The binder covered a largely helical, highly charged surface on an iron-containing alcohol dehydrogenase from Kandleria vitulina. It was a nanobody, numbered here sequentially along the chain. All structures and changes in binding described below were predicted by computation, not measured.

Target sequence: MNVYKNPTCFSRWSVRPRWMKHVLSEKTVDRFVKYGVNVFNIDPSLDKMDIANKAIEETYKFFESINIPMHLREVGIDESRIDEMAHHVAINEGLDEAWVPLQEKDISDIFRASL

Starting nanobody: QVQLQESGGGLVQAGGSLRLSCAASGGDYDFRSEAWFRQAPGKAREFAAGIRIFLEYTDYEDSVKGRFTISRDNAKNTMYLQMNSLKPEDTAVYYCAATTNFLSSYDYNEGDFDYWGKGTQVTVSS

Predicted complex (target, then binder):
Amino acid sequence: MNVYKNPTCFSRWSVRPRWMKHVLSEKTVDRFVKYGVNVFNIDPSLDKMDIANKAIEETYKFFESINIPMHLREVGIDESRIDEMAHHVAINEGLDEAWVPLQEKDISDIFRASL
Amino acid sequence: QVQLQESGGGLVQAGGSLRLSCAASGGDYDFRSEAWFRQAPGKAREFAAGIRIFLEYTDYEDSVKGRFTISRDNAKNTMYLQMNSLKPEDTAVYYCAATTNFLSSYDYNEGDFDYWGKGTQVTVSS
């Protein structure tokens, strides 16, 4: 599936590191560790939370390096759009079925953090 | 032009506390990391405490861990260093530093920081 022509897809990449930060916890850390070690070759002897946080940074850095706009304002989205966008995601994306179940408020918080 | 300005240094007795501030001014900027470095008399400047702003993640040099706390007030664009249980070996000039780039390694290297304050003296007497 090509994501290059859909503003929703574009916004999705911009917000992904904020989503990762939002869902990172002691309960979710092992998946981030596996991702960080396997994708970015992060030292597996480091503390798990340190590995996870570095993996999130490396993800941000990677998207930035391929010219993904990393702030929603860069693509014309401001505070006035956040709640509408979060509602649209909540009714269309199956948030309760995700690996880390989320509510509409979580989505609006993530979008707001991505401005 | 970004300007960093430290404040809050001074003379304190061992066991005391100080709170350093680092205010950033001179425009809009998106710092990725900020840090406190310190230079004791006759020694090289070295890392003391740092923050990865996006992650809200903090790091400390071993000798200050548990005694120093770095924090940030995003509304005021100001970083703080709360220094408790101060020891004479904490005597140094403390510099704040910032960068708009992610750090190049897991460590806080001076070369990664683009903006530096002029430093504030902290003196801890016996």
């Amino acid at each position: 599936m090509n994501v290059y022509k859909n503003p929703t897809c574009f916004s999705r990449w911009s917000v992904r590191p904020r989503w990762m930060k939002h869902v990172l916890s002691e309960k979710t850390v092992d998946r981030f560790v596996k991702y960080g070690v396997n994708v970015f070759n992060i030292d597996p002897s480091l503390d798990k939370m340190d590995i996870a946080n570095k993996a999130i940074e490396e993800t941000y850095k990677f998207f930035e390096s391929i010219n993904i706009p990393m702030h929603l304002r860069e693509v014309g989205i401001d505070e006035s759009r956040i709640d509408e966008m979060a509602h649209h995601v909540a009714i269309n994306e199956g948030l309760d079925e995700a690996w880390v179940p989320l509510q509409e408020k979580d989505i609006s918080d993530i979008f707001r953090a991505s401005l | 032009q970004v300007q960093l300005q430290e404040s809050g240094g001074g003379l304190v007795q061992a066991g005391g506390s100080l709170r350093l501030s680092c205010a950033a001014s001179g425009g809009d900027y998106d710092f990725r990391s900020e840090a406190w470095f310190r230079q004791a008399p006759g020694k090289a400047r070295e890392f003391a405490a740092g923050i990865r702003i996006f992650l809200e993640y903090t790091d400390y040099e071993d000798s200050v861990k548990g005694r120093f706390t770095i924090s940030r007030d995003n509304a005021k664009n100001t970083m703080y260093l709360q220094m408790n249980s101060l020891k004479p070996e904490d005597t140094a000039v403390y510099y704040c530093a910032a960068t708009t780039n992610f750090l190049s390694s897991y460590d806080y290297n001076e070369g990664d920081f683009d903006y530096w304050g002029k430093g504030t003296q902290v003196t801890v007497s016996s």

On the target, a helix running from Met49 through Glu64 formed most of the site, with Pro17, Arg18 and Lys21 alongside. The nanobody met it mainly through CDR2 and CDR3. Each variant was made from the best design so far, the template, and compared with it.

## Variant 1: F102I/Y106F

Both swaps were in CDR3, where Phe102 lay against the target's Glu57, Tyr60 and Lys61, and Tyr106 against its Lys54. With F102I/Y106F in place, the binder was predicted to underperform the template. No reliable pose emerged, so the loss could not be traced to either the missing ring or the missing hydroxyl.

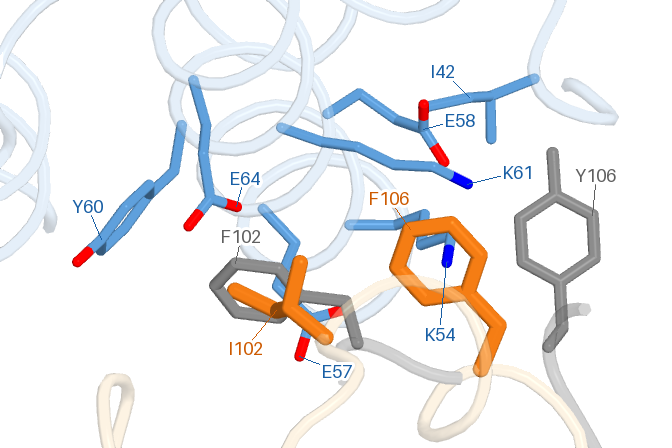
F102I/Y106F overlaid on the template's pose near target Lys54, Glu57, Tyr60 and Lys61, with old side chains gray, new ones orange and target residues blue. Dashes in these pictures mark polar contacts in a single prediction; the discussion ignores those that don't recur across predictions.

## Variant 2: Y106F

Y106F alone removed just the hydroxyl from the ring resting on target Lys54. This variant was predicted to associate less readily than the template. Its placement was uncertain, and Tyr106 had shown no hydrogen bond to the target, but a polar tip may suit these charged surroundings better.

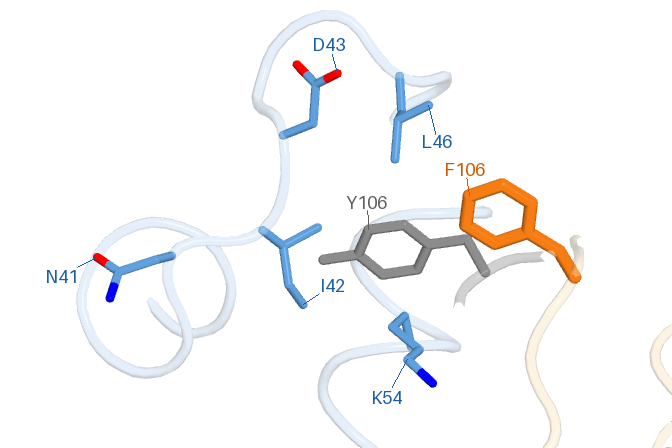
Y106F overlaid on the template's pose near target Leu46 and Lys54.

## Variant 3: R52K/F54L

In CDR2, Arg52 formed a salt bridge with target Glu57, close to the like-charged Lys54. Phe54 nestled against the target's Pro17, Arg18 and Tyr60 and made a backbone hydrogen bond to Lys21. The R52K/F54L variant was computed to be a weaker binder than the template, with no dependable pose. Charge and hydrophobicity were preserved, so side-chain shape probably mattered at one or both positions.

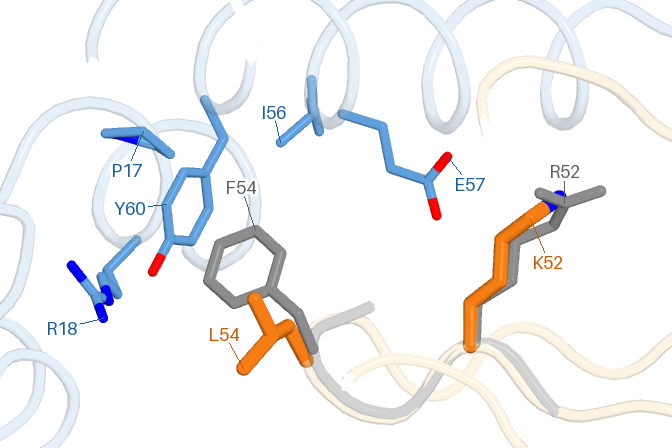
R52K/F54L overlaid on the template's pose near target Pro17, Arg18, Glu57 and Tyr60.

## Variant 4: F102K

F102K put a flexible, charged chain in place of the ring lying on target Glu57, Tyr60 and Lys61. Once it was in the sequence, predicted affinity was lower. The model could not place the binder convincingly. Lysine might have paired with Glu57, but it offered no flat packing face and brought positive charge near Lys61.

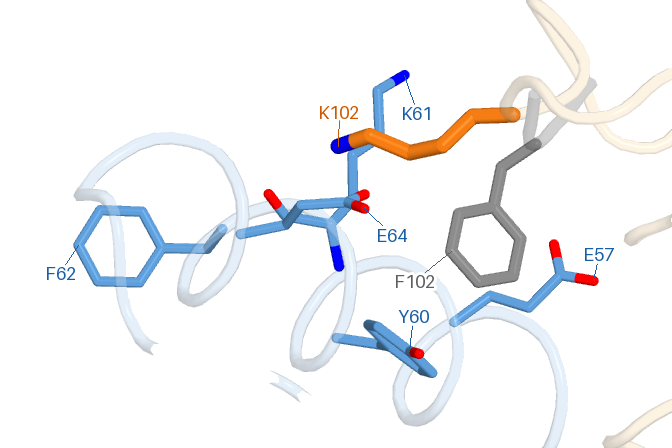
F102K overlaid on the template's pose near target Glu57, Tyr60 and Lys61.

## Variant 5: L55R/S105I

Leu55 in CDR2 sat against target Asn53, Ile56 and Glu57, while Ser105 in CDR3 only grazed Lys54. With L55R/S105I, the binder was expected to fall short of the template. No clear binding mode appeared. Arginine may have been too long for a spot so close to the helix, though the isoleucine could equally have been responsible.

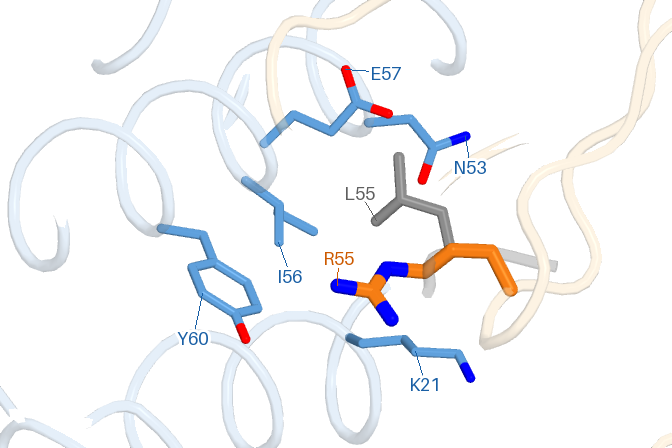
L55R overlaid on the template's pose near target Asn53, Ile56 and Glu57.

## Variant 6: R52E/L55Y

R52E reversed the charge that paired with target Glu57, and L55Y enlarged the side chain touching Asn53, Ile56 and Glu57. The variant was predicted to associate less readily than the template, and its pose was unresolved. Repulsion from Glu57 and crowding by the tyrosine were both plausible causes.

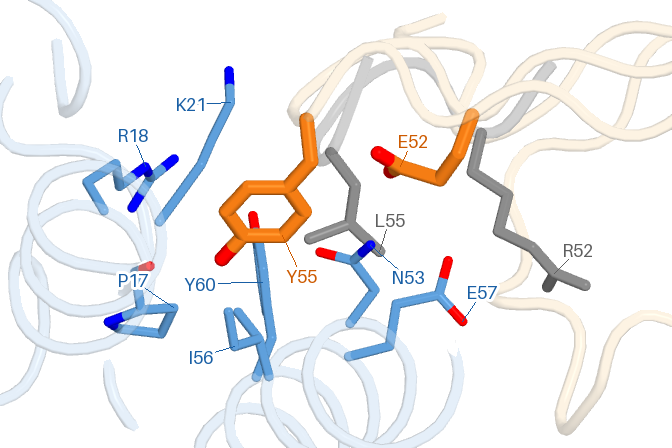
R52E/L55Y overlaid on the template's pose near target Asn53, Ile56 and Glu57.

## Variant 7: D30E/S104D

Neither Asp30 in CDR1 nor Ser104 in CDR3 had a consistent contact with the target. The D30E/S104D variant was modelled as a stronger binder and became the template. Glu30 touched and hydrogen-bonded to target His71, Asp104 formed a salt bridge with Lys61, and the binder's Tyr106 picked up Leu46. A longer reach and a complementary charge probably put idle positions to work, although their contributions were not separated.

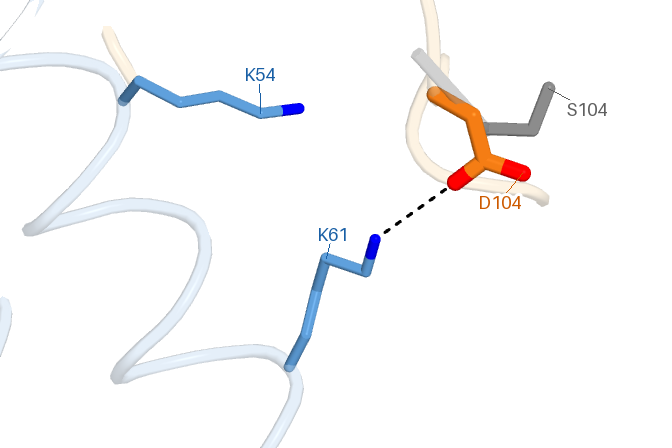
S104D with target Lys54 and Lys61.

## Variant 8: R32I/F54Q

Arg32 in CDR1 made a salt bridge with target Glu64, and Phe54 now touched Ile56 as well as Pro17, Arg18 and Tyr60. Once R32I/F54Q was introduced, computed affinity was far lower. There was no trustworthy pose, but removing an ion pair and aromatic packing together could account for so large a drop.

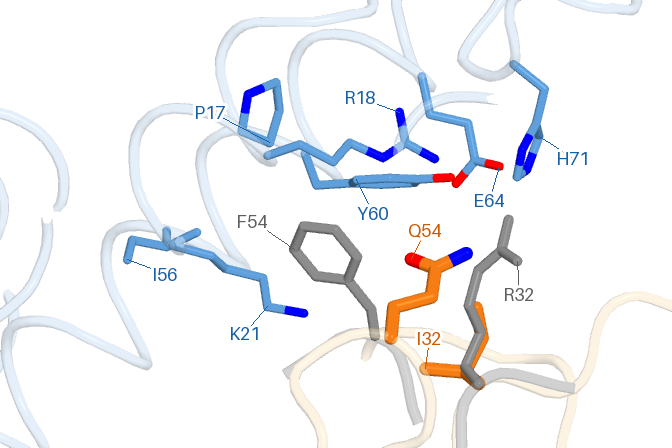
R32I/F54Q overlaid on the template's pose near target Pro17, Arg18, Tyr60 and Glu64.

## Variant 9: L55T

L55T shortened the side chain lying on target Asn53, Ile56 and Glu57 and gave it a hydroxyl. With it in place, the binder was predicted to underperform the template by a wide margin. No pose could be assigned with confidence. In this background, CDR2 may have relied on leucine's packing to stay seated.

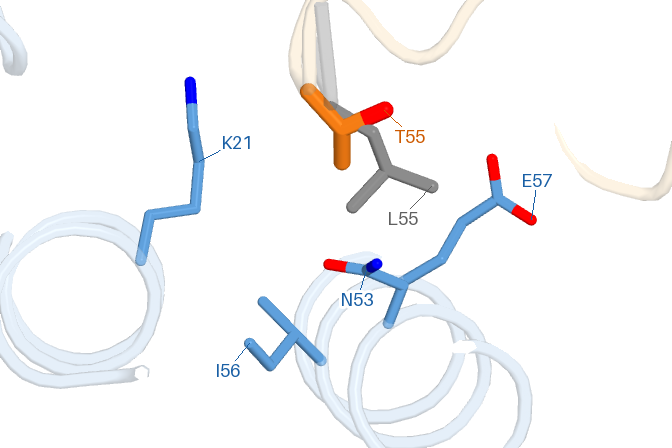
L55T overlaid on the template's pose near target Asn53, Ile56 and Glu57.

## Variant 10: T58P/T99V

Thr58 in CDR2 and Thr99 in CDR3 had no lasting contact with the target. The T58P/T99V variant was predicted to associate more readily, and both swaps were carried into the template. Neither new residue engaged the target, though the binder's Tyr57 regained packing against Asn53 that it had shown at the start. The effect was probably indirect: proline restricts the backbone, and valine might have steadied the base of CDR3.

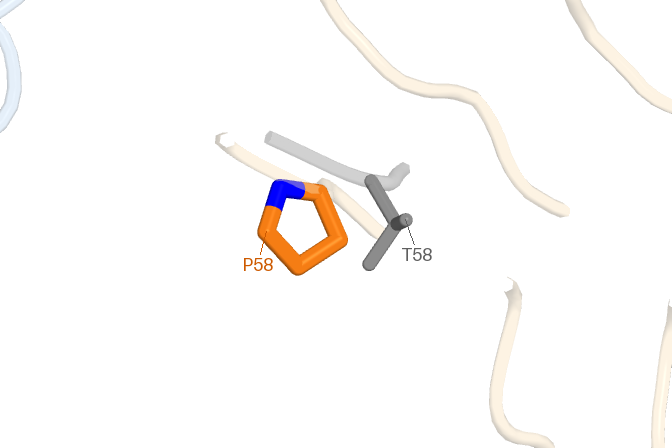
T58P, with no target residue near enough to be drawn.

## Variant 11: F54H

F54H put a smaller, polar ring where Phe54 contacted target Pro17, Arg18, Lys21, Ile56 and Tyr60. This variant was computed to be a far weaker binder than the template. His54 retained only Tyr60. The binder's Leu55 left Asn53 for Pro17 and took over the backbone bond to Lys21, while its Glu30 came near the like-charged Glu64. The hydrogen bonds from Tyr57 to target Asp50 and from the Asp104 backbone to target Lys54 were lost. Such widespread change from a single swap suggested that Phe54 positioned the whole interface.

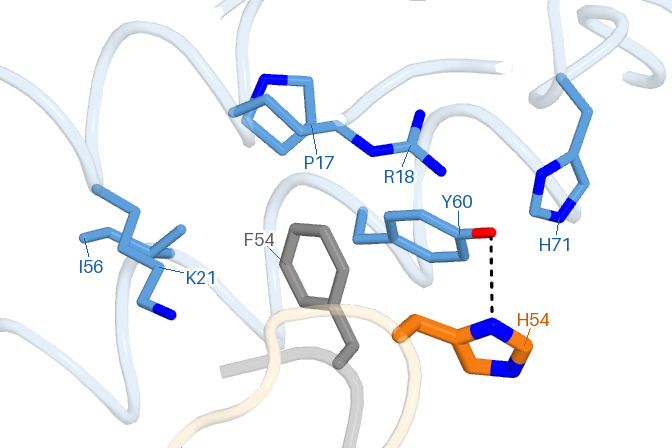
F54H with target Pro17, Arg18, Lys21, Ile56 and Tyr60.

## Variant 12: R52H/Y57A

Arg52 still paired with target Glu57, and Tyr57 in CDR2 leaned on Met49 and Asn53 while hydrogen-bonding to Asp50. With R52H/Y57A in the sequence, expected affinity was much lower, and no convincing complex formed. Histidine is short and mostly neutral, and alanine has neither ring nor hydroxyl, so either swap could have loosened CDR2.

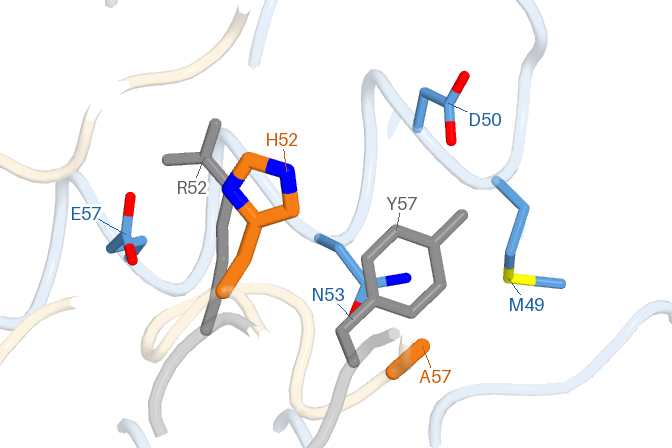
R52H/Y57A overlaid on the template's pose near target Met49, Asp50, Asn53 and Glu57.

## Variant 13: L55T

L55T was tried again, now alongside Pro58 and Val99, with Leu55 touching target Lys21, Asn53, Ile56 and Glu57. This time the binder was predicted to outperform the template, and the swap was kept. Thr55 touched only Ile56, while the binder's Glu56 gained packing against Lys21. The contacts did not fully explain the reversal from variant 9. Perhaps T58P/T99V had organized the loops enough to make leucine's bulk dispensable, leaving Glu56 room to settle.

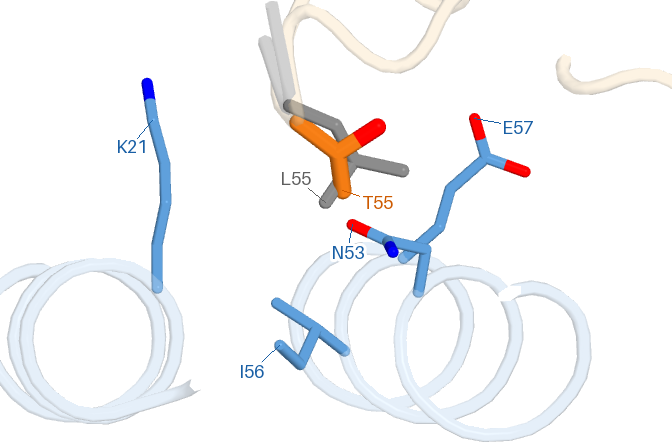
L55T with target Lys21, Asn53, Ile56 and Glu57.

## Variant 14: E30F/F54L

In this template Glu30 lay near the like-charged target Glu64, and Phe54 held its place against Pro17, Arg18, Ile56 and Tyr60. The E30F/F54L variant was predicted to associate far less readily. Phe30 rested on His71, and Leu54 gained Glu57 but lost Arg18 and the backbone bond to Lys21. The binder's Thr55 touched and hydrogen-bonded to Asn53, while its Asp104 lost the backbone bond to Lys54. That last loss echoed F54H and pointed toward position 54, though Phe30 may have contributed.

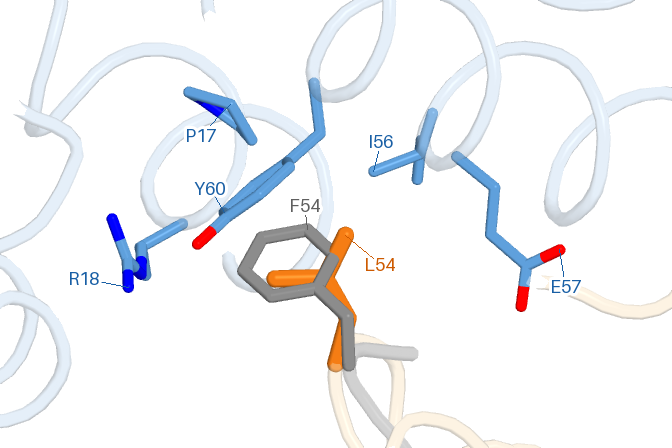
F54L with target Pro17, Arg18, Ile56, Glu57 and Tyr60.

## Variant 15: S33A

Ser33 in CDR1 had no regular contact with the target. The S33A variant was about the same as the template in predicted binding and was not carried forward. Ala33 also stayed clear of the target, so the hydroxyl apparently mattered little.

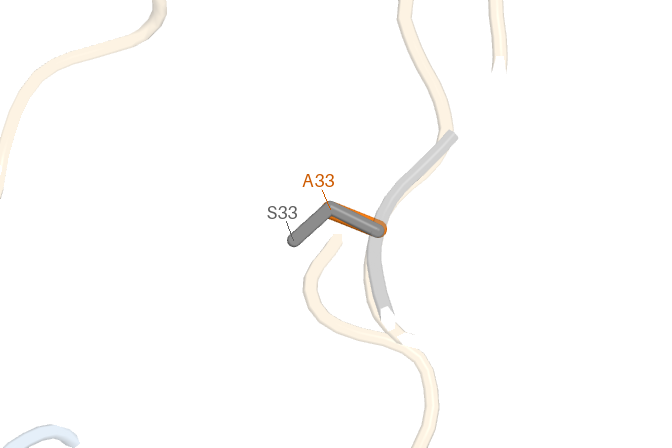
S33A, with no target residue within drawing range.

## Variant 16: F54D/F102Q

These swaps replaced the rings of Phe54, on target Pro17, Arg18, Ile56 and Tyr60, and Phe102, on Glu57, Tyr60 and Lys61. Once F54D/F102Q was in the sequence, modelled affinity was far lower. No credible pose remained, probably because smaller polar side chains could not replace the aromatic packing around Tyr60.

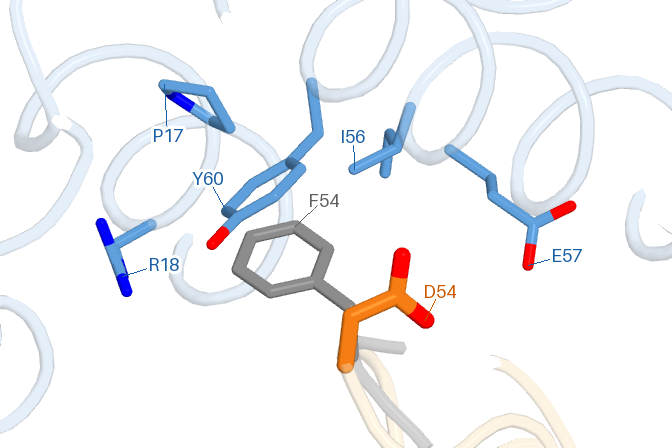
F54D overlaid on the template's pose near target Pro17, Arg18, Ile56 and Tyr60.

## What the predictions favored

The best design was variant 13, which carried D30E/L55T/T58P/T99V/S104D. It was predicted to bind far better than the starting nanobody, with moderate confidence in the modelled interface.

Final nanobody: QVQLQESGGGLVQAGGSLRLSCAASGGDYEFRSEAWFRQAPGKAREFAAGIRIFTEYPDYEDSVKGRFTISRDNAKNTMYLQMNSLKPEDTAVYYCAAVTNFLDSYDYNEGDFDYWGKGTQVTVSS

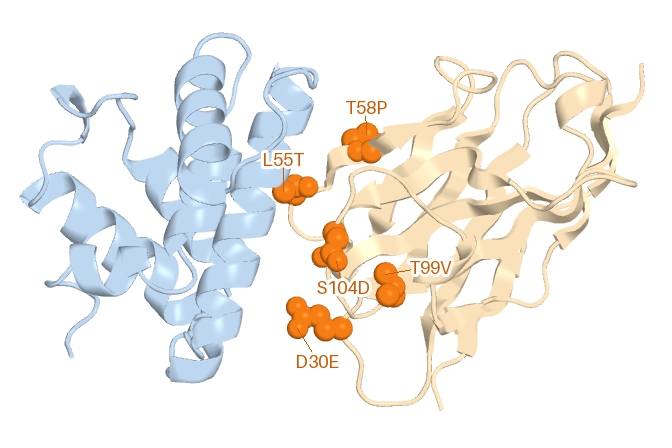
The final complex, with the target pale blue, the binder pale orange and side chains that differ from the start as orange spheres.

The predictions favored aromatic packing surrounded by matched charges. Phe54 was the clearest anchor, fitting against target Pro17, Arg18, Ile56 and Tyr60, with Phe102 also resting on Tyr60. Tyrosine kept its hydroxyl to advantage at binder position 106, beside target Leu46 and Lys54. At position 57 it hydrogen-bonded to Asp50, though it was never changed alone.

The favored design presented Arg32 and Arg52 to the target's Glu64 and Glu57, and Glu56 and Asp104 to its Lys21 and Lys61. The backbone of binder residues 103 and 104 also bonded to target Lys54. Glu30 was less clearly useful, having ended near Glu64 without its bond to His71. Threonine was preferred at position 55 only once Pro58 and Val99 were present.

The predictions argued against smaller or polar replacements for either phenylalanine. Disturbing the arginines and enlarging position 55 also fared poorly, though those swaps were only tried alongside others.